# Mutations in a minibinder against a SKP1-like protein

A phenylalanine stood at a junction in the site on this SKP1-like protein, where a largely hydrophobic helical surface gave way to an aspartate-rich loop.

Target sequence: MIVLRSSDGETFEVDEAVALESPTIKHMIEDDCTDTSISLPNVTSKILVKVIEYCKRHVEVPKAEDKTAEVDLKTFDAEFVKVDQSTLYDLMLAANYLNIKSLLDLTCQTVADMIKGKTPEEISKTFDIKDDLTPEEEEEFRRENAWAFE

Starting minibinder: KRYRRLIREALKLSKKDGSEETREQVREIKKEANELAKEDDKYSKLAFMIIMAFAFLFKKRNQ

Modelled complex:
Amino acid sequence: MIVLRSSDGETFEVDEAVALESPTIKHMIEDDCTDTSISLPNVTSKILVKVIEYCKRHVEVPKAEDKTAEVDLKTFDAEFVKVDQSTLYDLMLAANYLNIKSLLDLTCQTVADMIKGKTPEEISKTFDIKDDLTPEEEEEFRRENAWAFE
Amino acid sequence: KRYRRLIREALKLSKKDGSEETREQVREIKKEANELAKEDDKYSKLAFMIIMAFAFLFKKRNQ
């Protein structure tokens, strides 16, 4: 059992196998051979719960097994990212911090799907980004990216 | 202001071919995005997310 401590002070007990889905956590365990609490200062309890759920599900799936397990995992992943943008950002940041490649790829693919084929203006509206580009900067940007919109 | 520049650069790079020079520039933009993510404000967080998605698209297109 490994104890993980979120940024807001909550603790979560997880199987070592689940914790080792994160190379970052693995290195922390290797540096401290005493059974210690692993503090994750950049991951809130809200997000850590979800990361643990993801890792638990992915560690349970047999590597070399049937198509039914593969389909169930894809279904889980698809539902896992049906979250608001703030949560999606926090999941991506956590996956990046913890070096959980599959979760990082999943969140990146989700955001990429949201921005694919959109103009910079549409992206800004989707994410509520304040845009103070000058008219000249906007025209240059459109010209440089015209091939992407044709 | 820094995040807007990074987003524009990431978009430009996501559409270039997979030359070694372009791959290095994508690595540099990702490094800057990681530093931006250390800031605790809404726009830095969103910029990180968007930049990482553009880098991901570049990698998929050029693998």

That residue, target F127, met L46, M49 and I50 on the third helix of the 63-residue binder. Every mutation below was in the binder, and residues numbered above 63 belong to the target. All structures and binding outcomes were computed, and none was checked by experiment.

## 1. K1G

Binder K1, at the N-terminus, had no steady contact with the target. Given K1G, the binder was predicted to bind far better, and the variant became the current lead. The G1 backbone formed hydrogen bonds with target D131 and E137 and with the backbone of D132. Binder Y3 also settled against target I129 and D131, and binder R4 against E121. Glycine's small size and flexibility probably let the terminus approach the acidic loop.

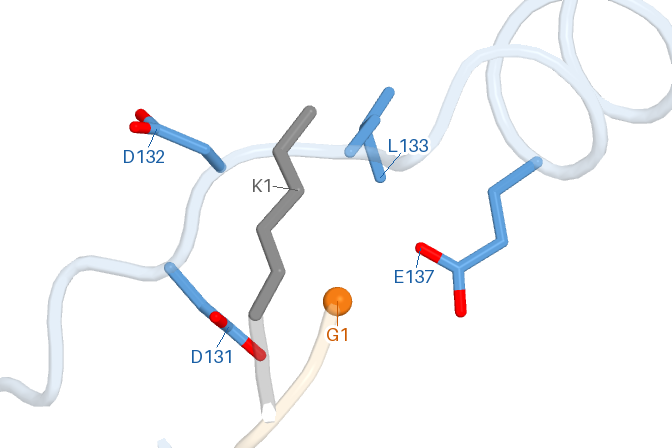
K1G near target D131, D132, L133 and E137, with the old binder laid onto the new pose (old side chain gray, new residue orange, target residues blue). Throughout, dashed lines are the polar contacts of just the one model drawn; some don't hold up in repeat predictions, and the text doesn't count them.

## 2. A53I

Binder A53, on helix 3, rested against target V111 and A112. With A53I made, binding was expected to be far worse, and the lead stayed unchanged. The variant could not be placed reliably on the target. A branched side chain was probably too large for a spot where the helices approached closely.

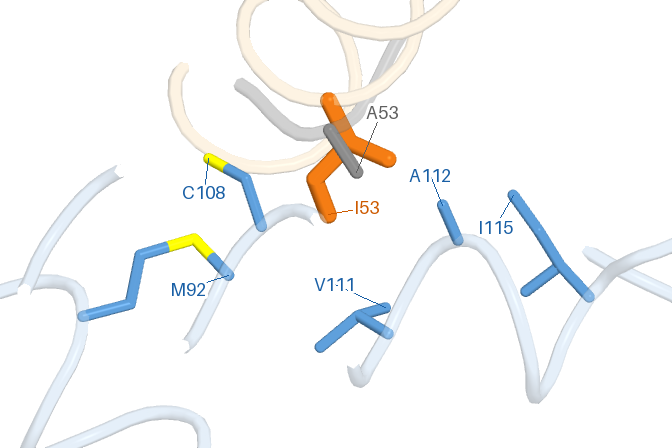
A53I with target M92, C108, V111, A112 and I115.

## 3. K45R

Binder K45, on helix 3, lay against target Y89. K45R seemed to hurt predicted binding and was not kept. Arginine still touched Y89, and binder K42 gained a salt bridge to target D128. However, G1 lost its hydrogen bonds to target D132 and E137, and Y3 left I129. The local contacts did not explain these distant losses.

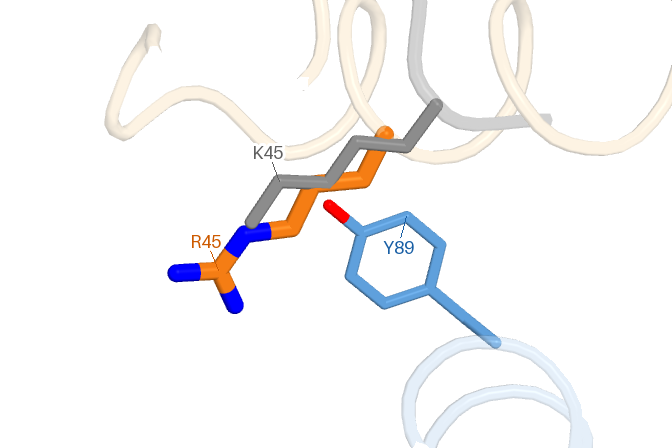
K45R beside target Y89.

## 4. R2I

Binder R2, at the start of helix 1, hydrogen-bonded through its backbone to target D131. The R2I change weakened modelled binding and was dropped. Isoleucine only grazed D131, and binder Y3 and R4 lost target I129 and E121, respectively, although K45 gained a salt bridge to target D90. A flexible, positive side chain probably suited the acidic loop better than a branched, nonpolar one.

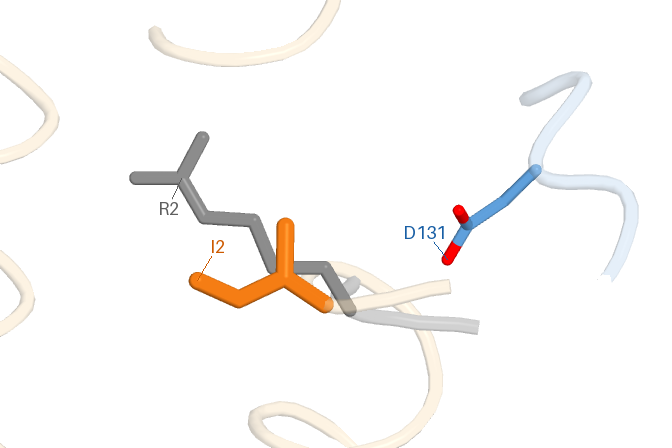
R2I beside target D131.

## 5. L46A and F48W

On helix 3, binder L46 touched target F127 and I129, while F48 lay against target Y89, M92, L93 and N96. Judged against the current lead, the predicted effect of L46A with F48W was an improvement, and both were carried forward. Each new residue kept the same partners. Binder I7 gained target I123 and M49 gained Q85, while N34 lost its hydrogen bond to target N96. The larger indole may have covered its patch more fully, or alanine may have allowed closer seating, but neither mutation was tested alone.

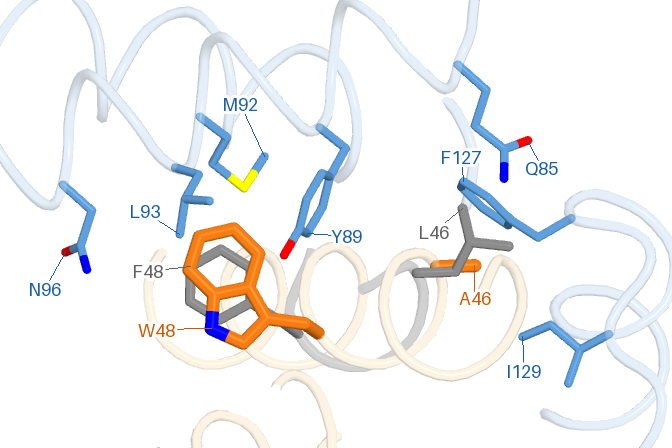
F48W and L46A with target Q85, Y89, M92, L93, N96, F127 and I129.

## 6. R8I

Binder R8, on helix 1, leaned on target P120. Given R8I, the binder was predicted to bind worse, so arginine stayed. Isoleucine kept P120 and reached target F141, and binder K12 met W147. Meanwhile, the R2 and Y3 backbones lost their hydrogen bonds to target D131, and I7 left P120. The new hydrophobic contacts may have drawn helix 1 away from the loop.

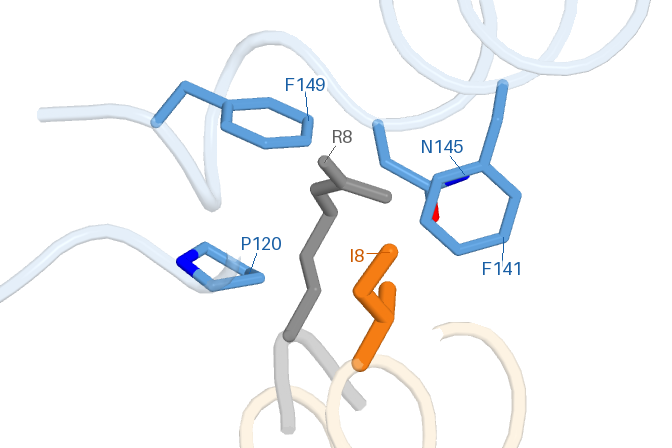
R8I with target P120, F141, N145 and F149.

## 7. G1K and F56N

Binder G1 hydrogen-bonded to target D131, D132 and E137, and F56 on helix 3 covered target D105, C108 and Q109. With G1K and F56N made, binding was expected to be far worse, and neither was kept. No dependable bound arrangement emerged. G1K reversed an earlier gain and F56N replaced a broad ring with a small polar group, so either or both could have been responsible.

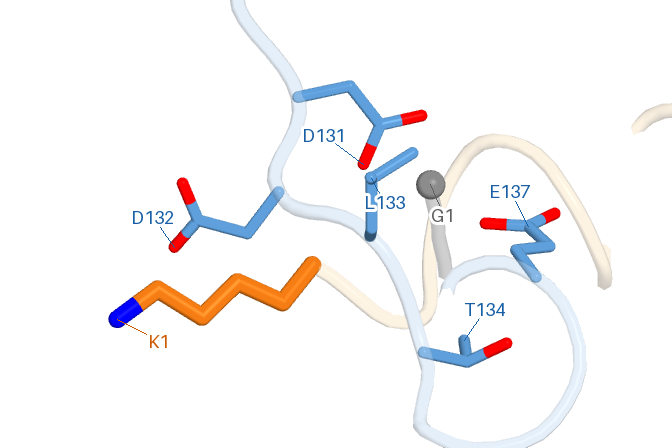
G1K near target D131, D132, L133, T134 and E137, with the variant laid onto the earlier design's pose.

## 8. I7N and Y43L

Binder I7, on helix 1, touched target P120 and I123, and Y43, on helix 3, lay along target D128, I129 and K130. Together, I7N and Y43L seemed to hurt predicted binding severely, and the lead stood. The binder's position on the target became uncertain. Putting a polar amide against proline and isoleucine was a plausible cause, but its effect could not be separated from that of Y43L.

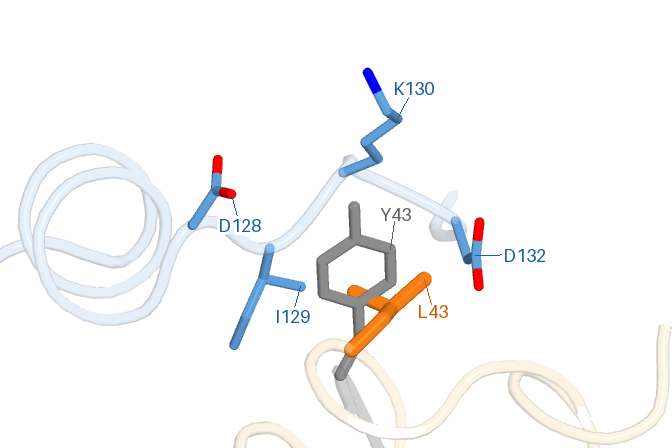
Y43L with target D128, I129, K130 and D132.

## 9. R2H

In the current lead, binder R2 still held target D131 by a backbone hydrogen bond. The R2H change hurt computed binding and was discarded. Like isoleucine, histidine made only marginal contact with D131. Being shorter than arginine and mostly uncharged, it was probably a poorer match for the acidic loop.

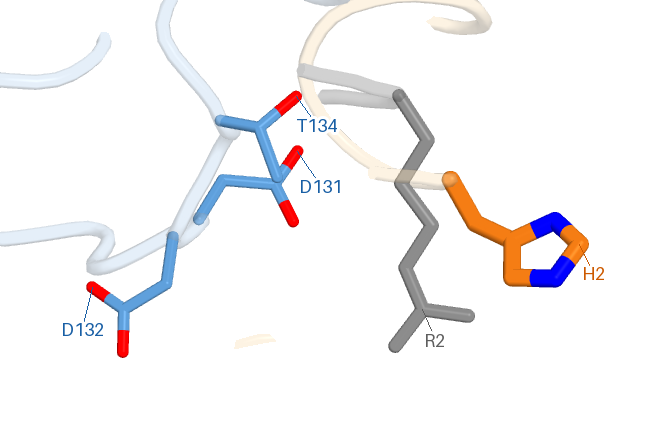
R2H with target D131, D132 and T134.

## 10. Y43S

Binder Y43 rested on target loop residues D128, I129 and K130. Relative to the current lead, the effect of Y43S was an improvement in predicted binding, and this variant took over as lead. Serine kept contact with I129 and hydrogen-bonded to the K130 backbone. Binder R2 gained a salt bridge to target D132, and R4 met P120. A short side chain bearing a hydroxyl probably let the loop sit closer while engaging its backbone.

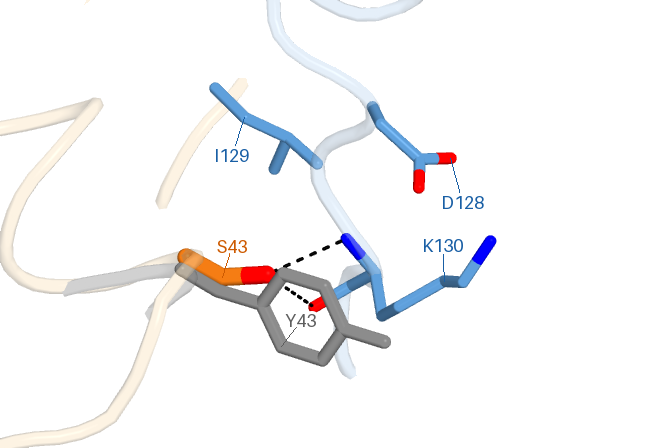
Y43S with target D128, I129 and K130.

## 11. F54V and F56L

On helix 3, binder F54 contacted target I115 and I123, and F56 contacted target D105, C108 and Q109. Given F54V and F56L, the binder was predicted to bind far worse, and both were rejected. V54 scarcely reached I115, while L56 touched L104, D105 and C108. Binder I50 gained target I115 and A53 exchanged A112 for C108, but M52 lost M92 and K60 lost its hydrogen bond to Q109. The smaller side chains apparently shifted the helix, though their separate contributions were unresolved.

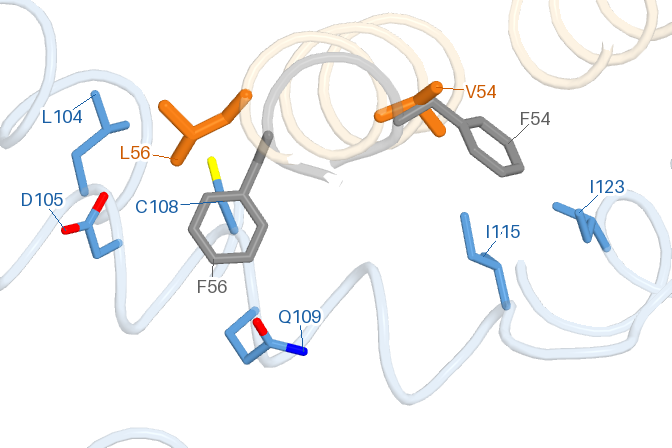
F56L and F54V with target L104, D105, C108, Q109, I115 and I123.

## 12. I7R and F56L

Binder I7 sat against target P120 and I123, and F56 against target D105, C108 and Q109. With I7R and F56L made, binding was expected to be far worse, so the lead was retained. R7 touched P120 and hydrogen-bonded to its backbone and to S124, but no longer met I123. L56 kept only C108 and Q109. Binder R2 and Y3 lost their backbone bonds to target D131, and the R2 salt bridge to D132 broke. Arginine may have displaced helix 1, although removing the F56 ring could also have mattered.

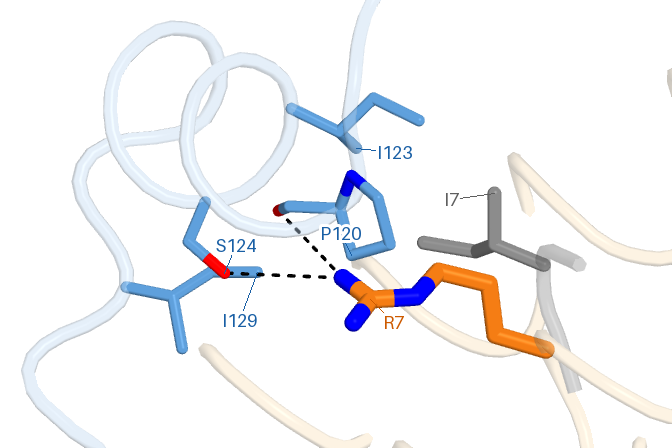
I7R with target P120, I123, S124 and I129.

## 13. G1Y and A53I

Binder G1 shared a backbone hydrogen bond with target D132, and A53 faced target V111 and A112. The combination of G1Y and A53I seemed to damage modelled binding greatly and was not adopted. No trustworthy placement was found. A53I alone had done the same in an earlier lead, so the variant revealed little about tyrosine at the terminus.

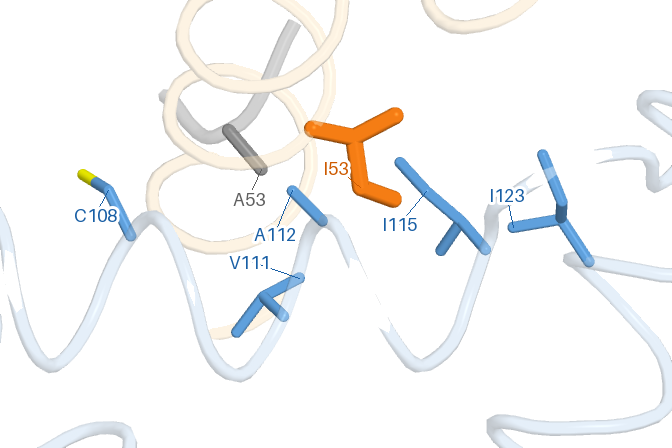
A53I near target C108, V111, A112, I115 and I123, with the variant laid onto the earlier design's pose.

## 14. Y3M

Binder Y3, on helix 1, lay against target I129 and D131, with a backbone hydrogen bond to the latter. The Y3M change reduced predicted binding, and tyrosine stayed. Methionine preserved those contacts, but binder R2 lost its salt bridge to target D132 and R4 left P120. The rigid ring may have helped to position its neighbors.

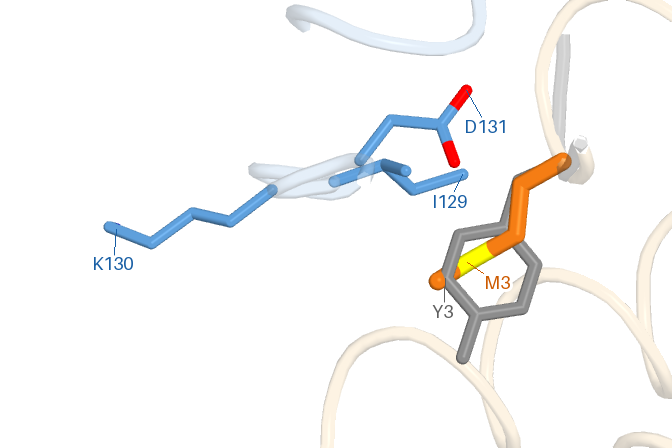
Y3M with target I129, K130 and D131.

## 15. A37S

Binder A37, on helix 2, only brushed target Y89. Against the current lead, the computed effect of A37S was roughly neutral, and it was not carried forward. Serine touched Y89 just as lightly, suggesting that the position was too peripheral for a hydroxyl to matter.

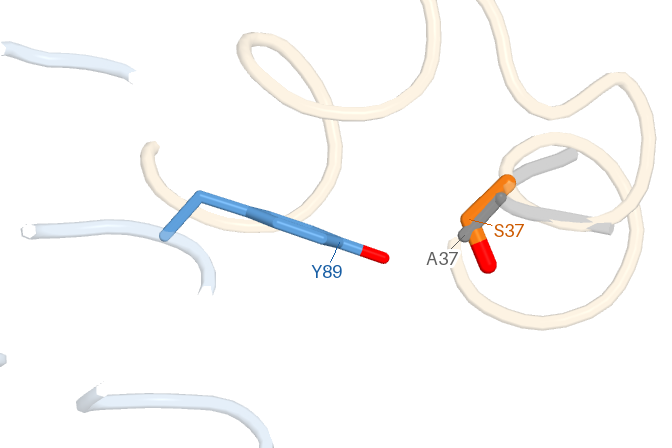
A37S beside target Y89.

## 16. R2K

Binder R2 made a backbone hydrogen bond to target D131 and a salt bridge to D132. Given R2K, the binder was predicted to bind about equally well, and the lead was unchanged. Lysine lost the salt bridge but, unlike isoleucine and histidine, kept the backbone bond. A long, positive side chain compatible with that bond apparently mattered more than the specific ion pair.

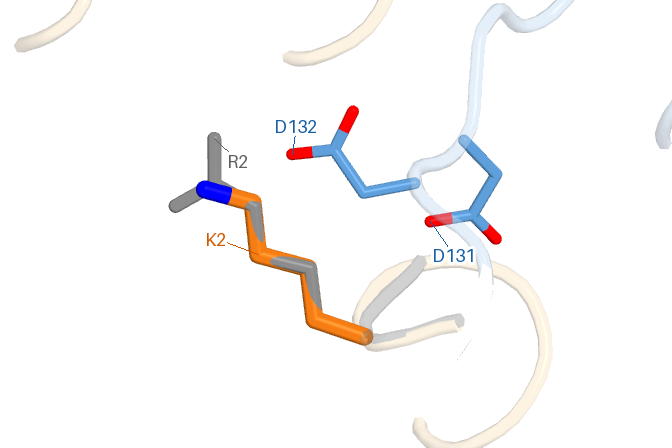
R2K with target D131 and D132.

## The best design and the target's preferences

The best design carried K1G, Y43S, L46A and F48W. Its interface was modelled with confidence, and its predicted binding was far better than that of the starting minibinder.

Final sequence: GRYRRLIREALKLSKKDGSEETREQVREIKKEANELAKEDDKSSKAAWMIIMAFAFLFKKRNQ

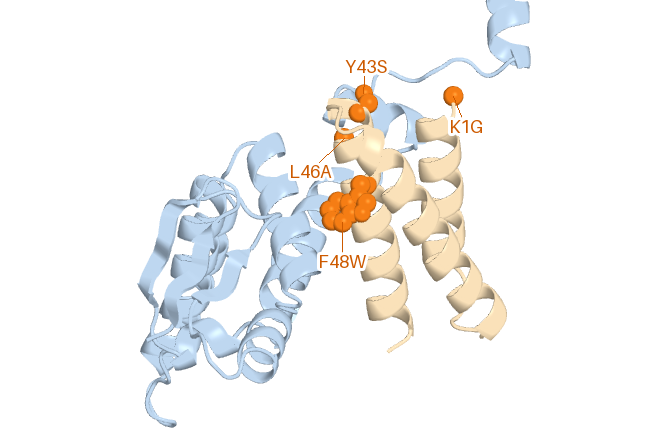
The whole final complex, with the target pale blue, the binder pale orange and the side chains that differ from the start as orange spheres.

The predictions favored a hydrophobic face on binder helix 3. W48 covered target Y89, M92, L93 and N96, while A46, M49 and I50 gathered around target F127; W48 and A46 were supported only as a pair. Position 53 did best staying small against target V111 and A112. Aromatic rings appeared preferable at 54, against target I115 and I123, and at 56, against D105, C108 and Q109, though that evidence came only from double mutants.

At the target's acidic loop, the predictions favored close backbone hydrogen bonding, with glycine at binder position 1, arginine or lysine at 2, tyrosine at 3 and serine at 43. They disfavored isoleucine at 8 or 53, isoleucine or histidine at 2, arginine at 45, and the paired mutations that put a polar residue at 7, opposite target P120 and I123. New contacts elsewhere generally did not improve predicted binding when the binder's N-terminus lost its hold on that loop.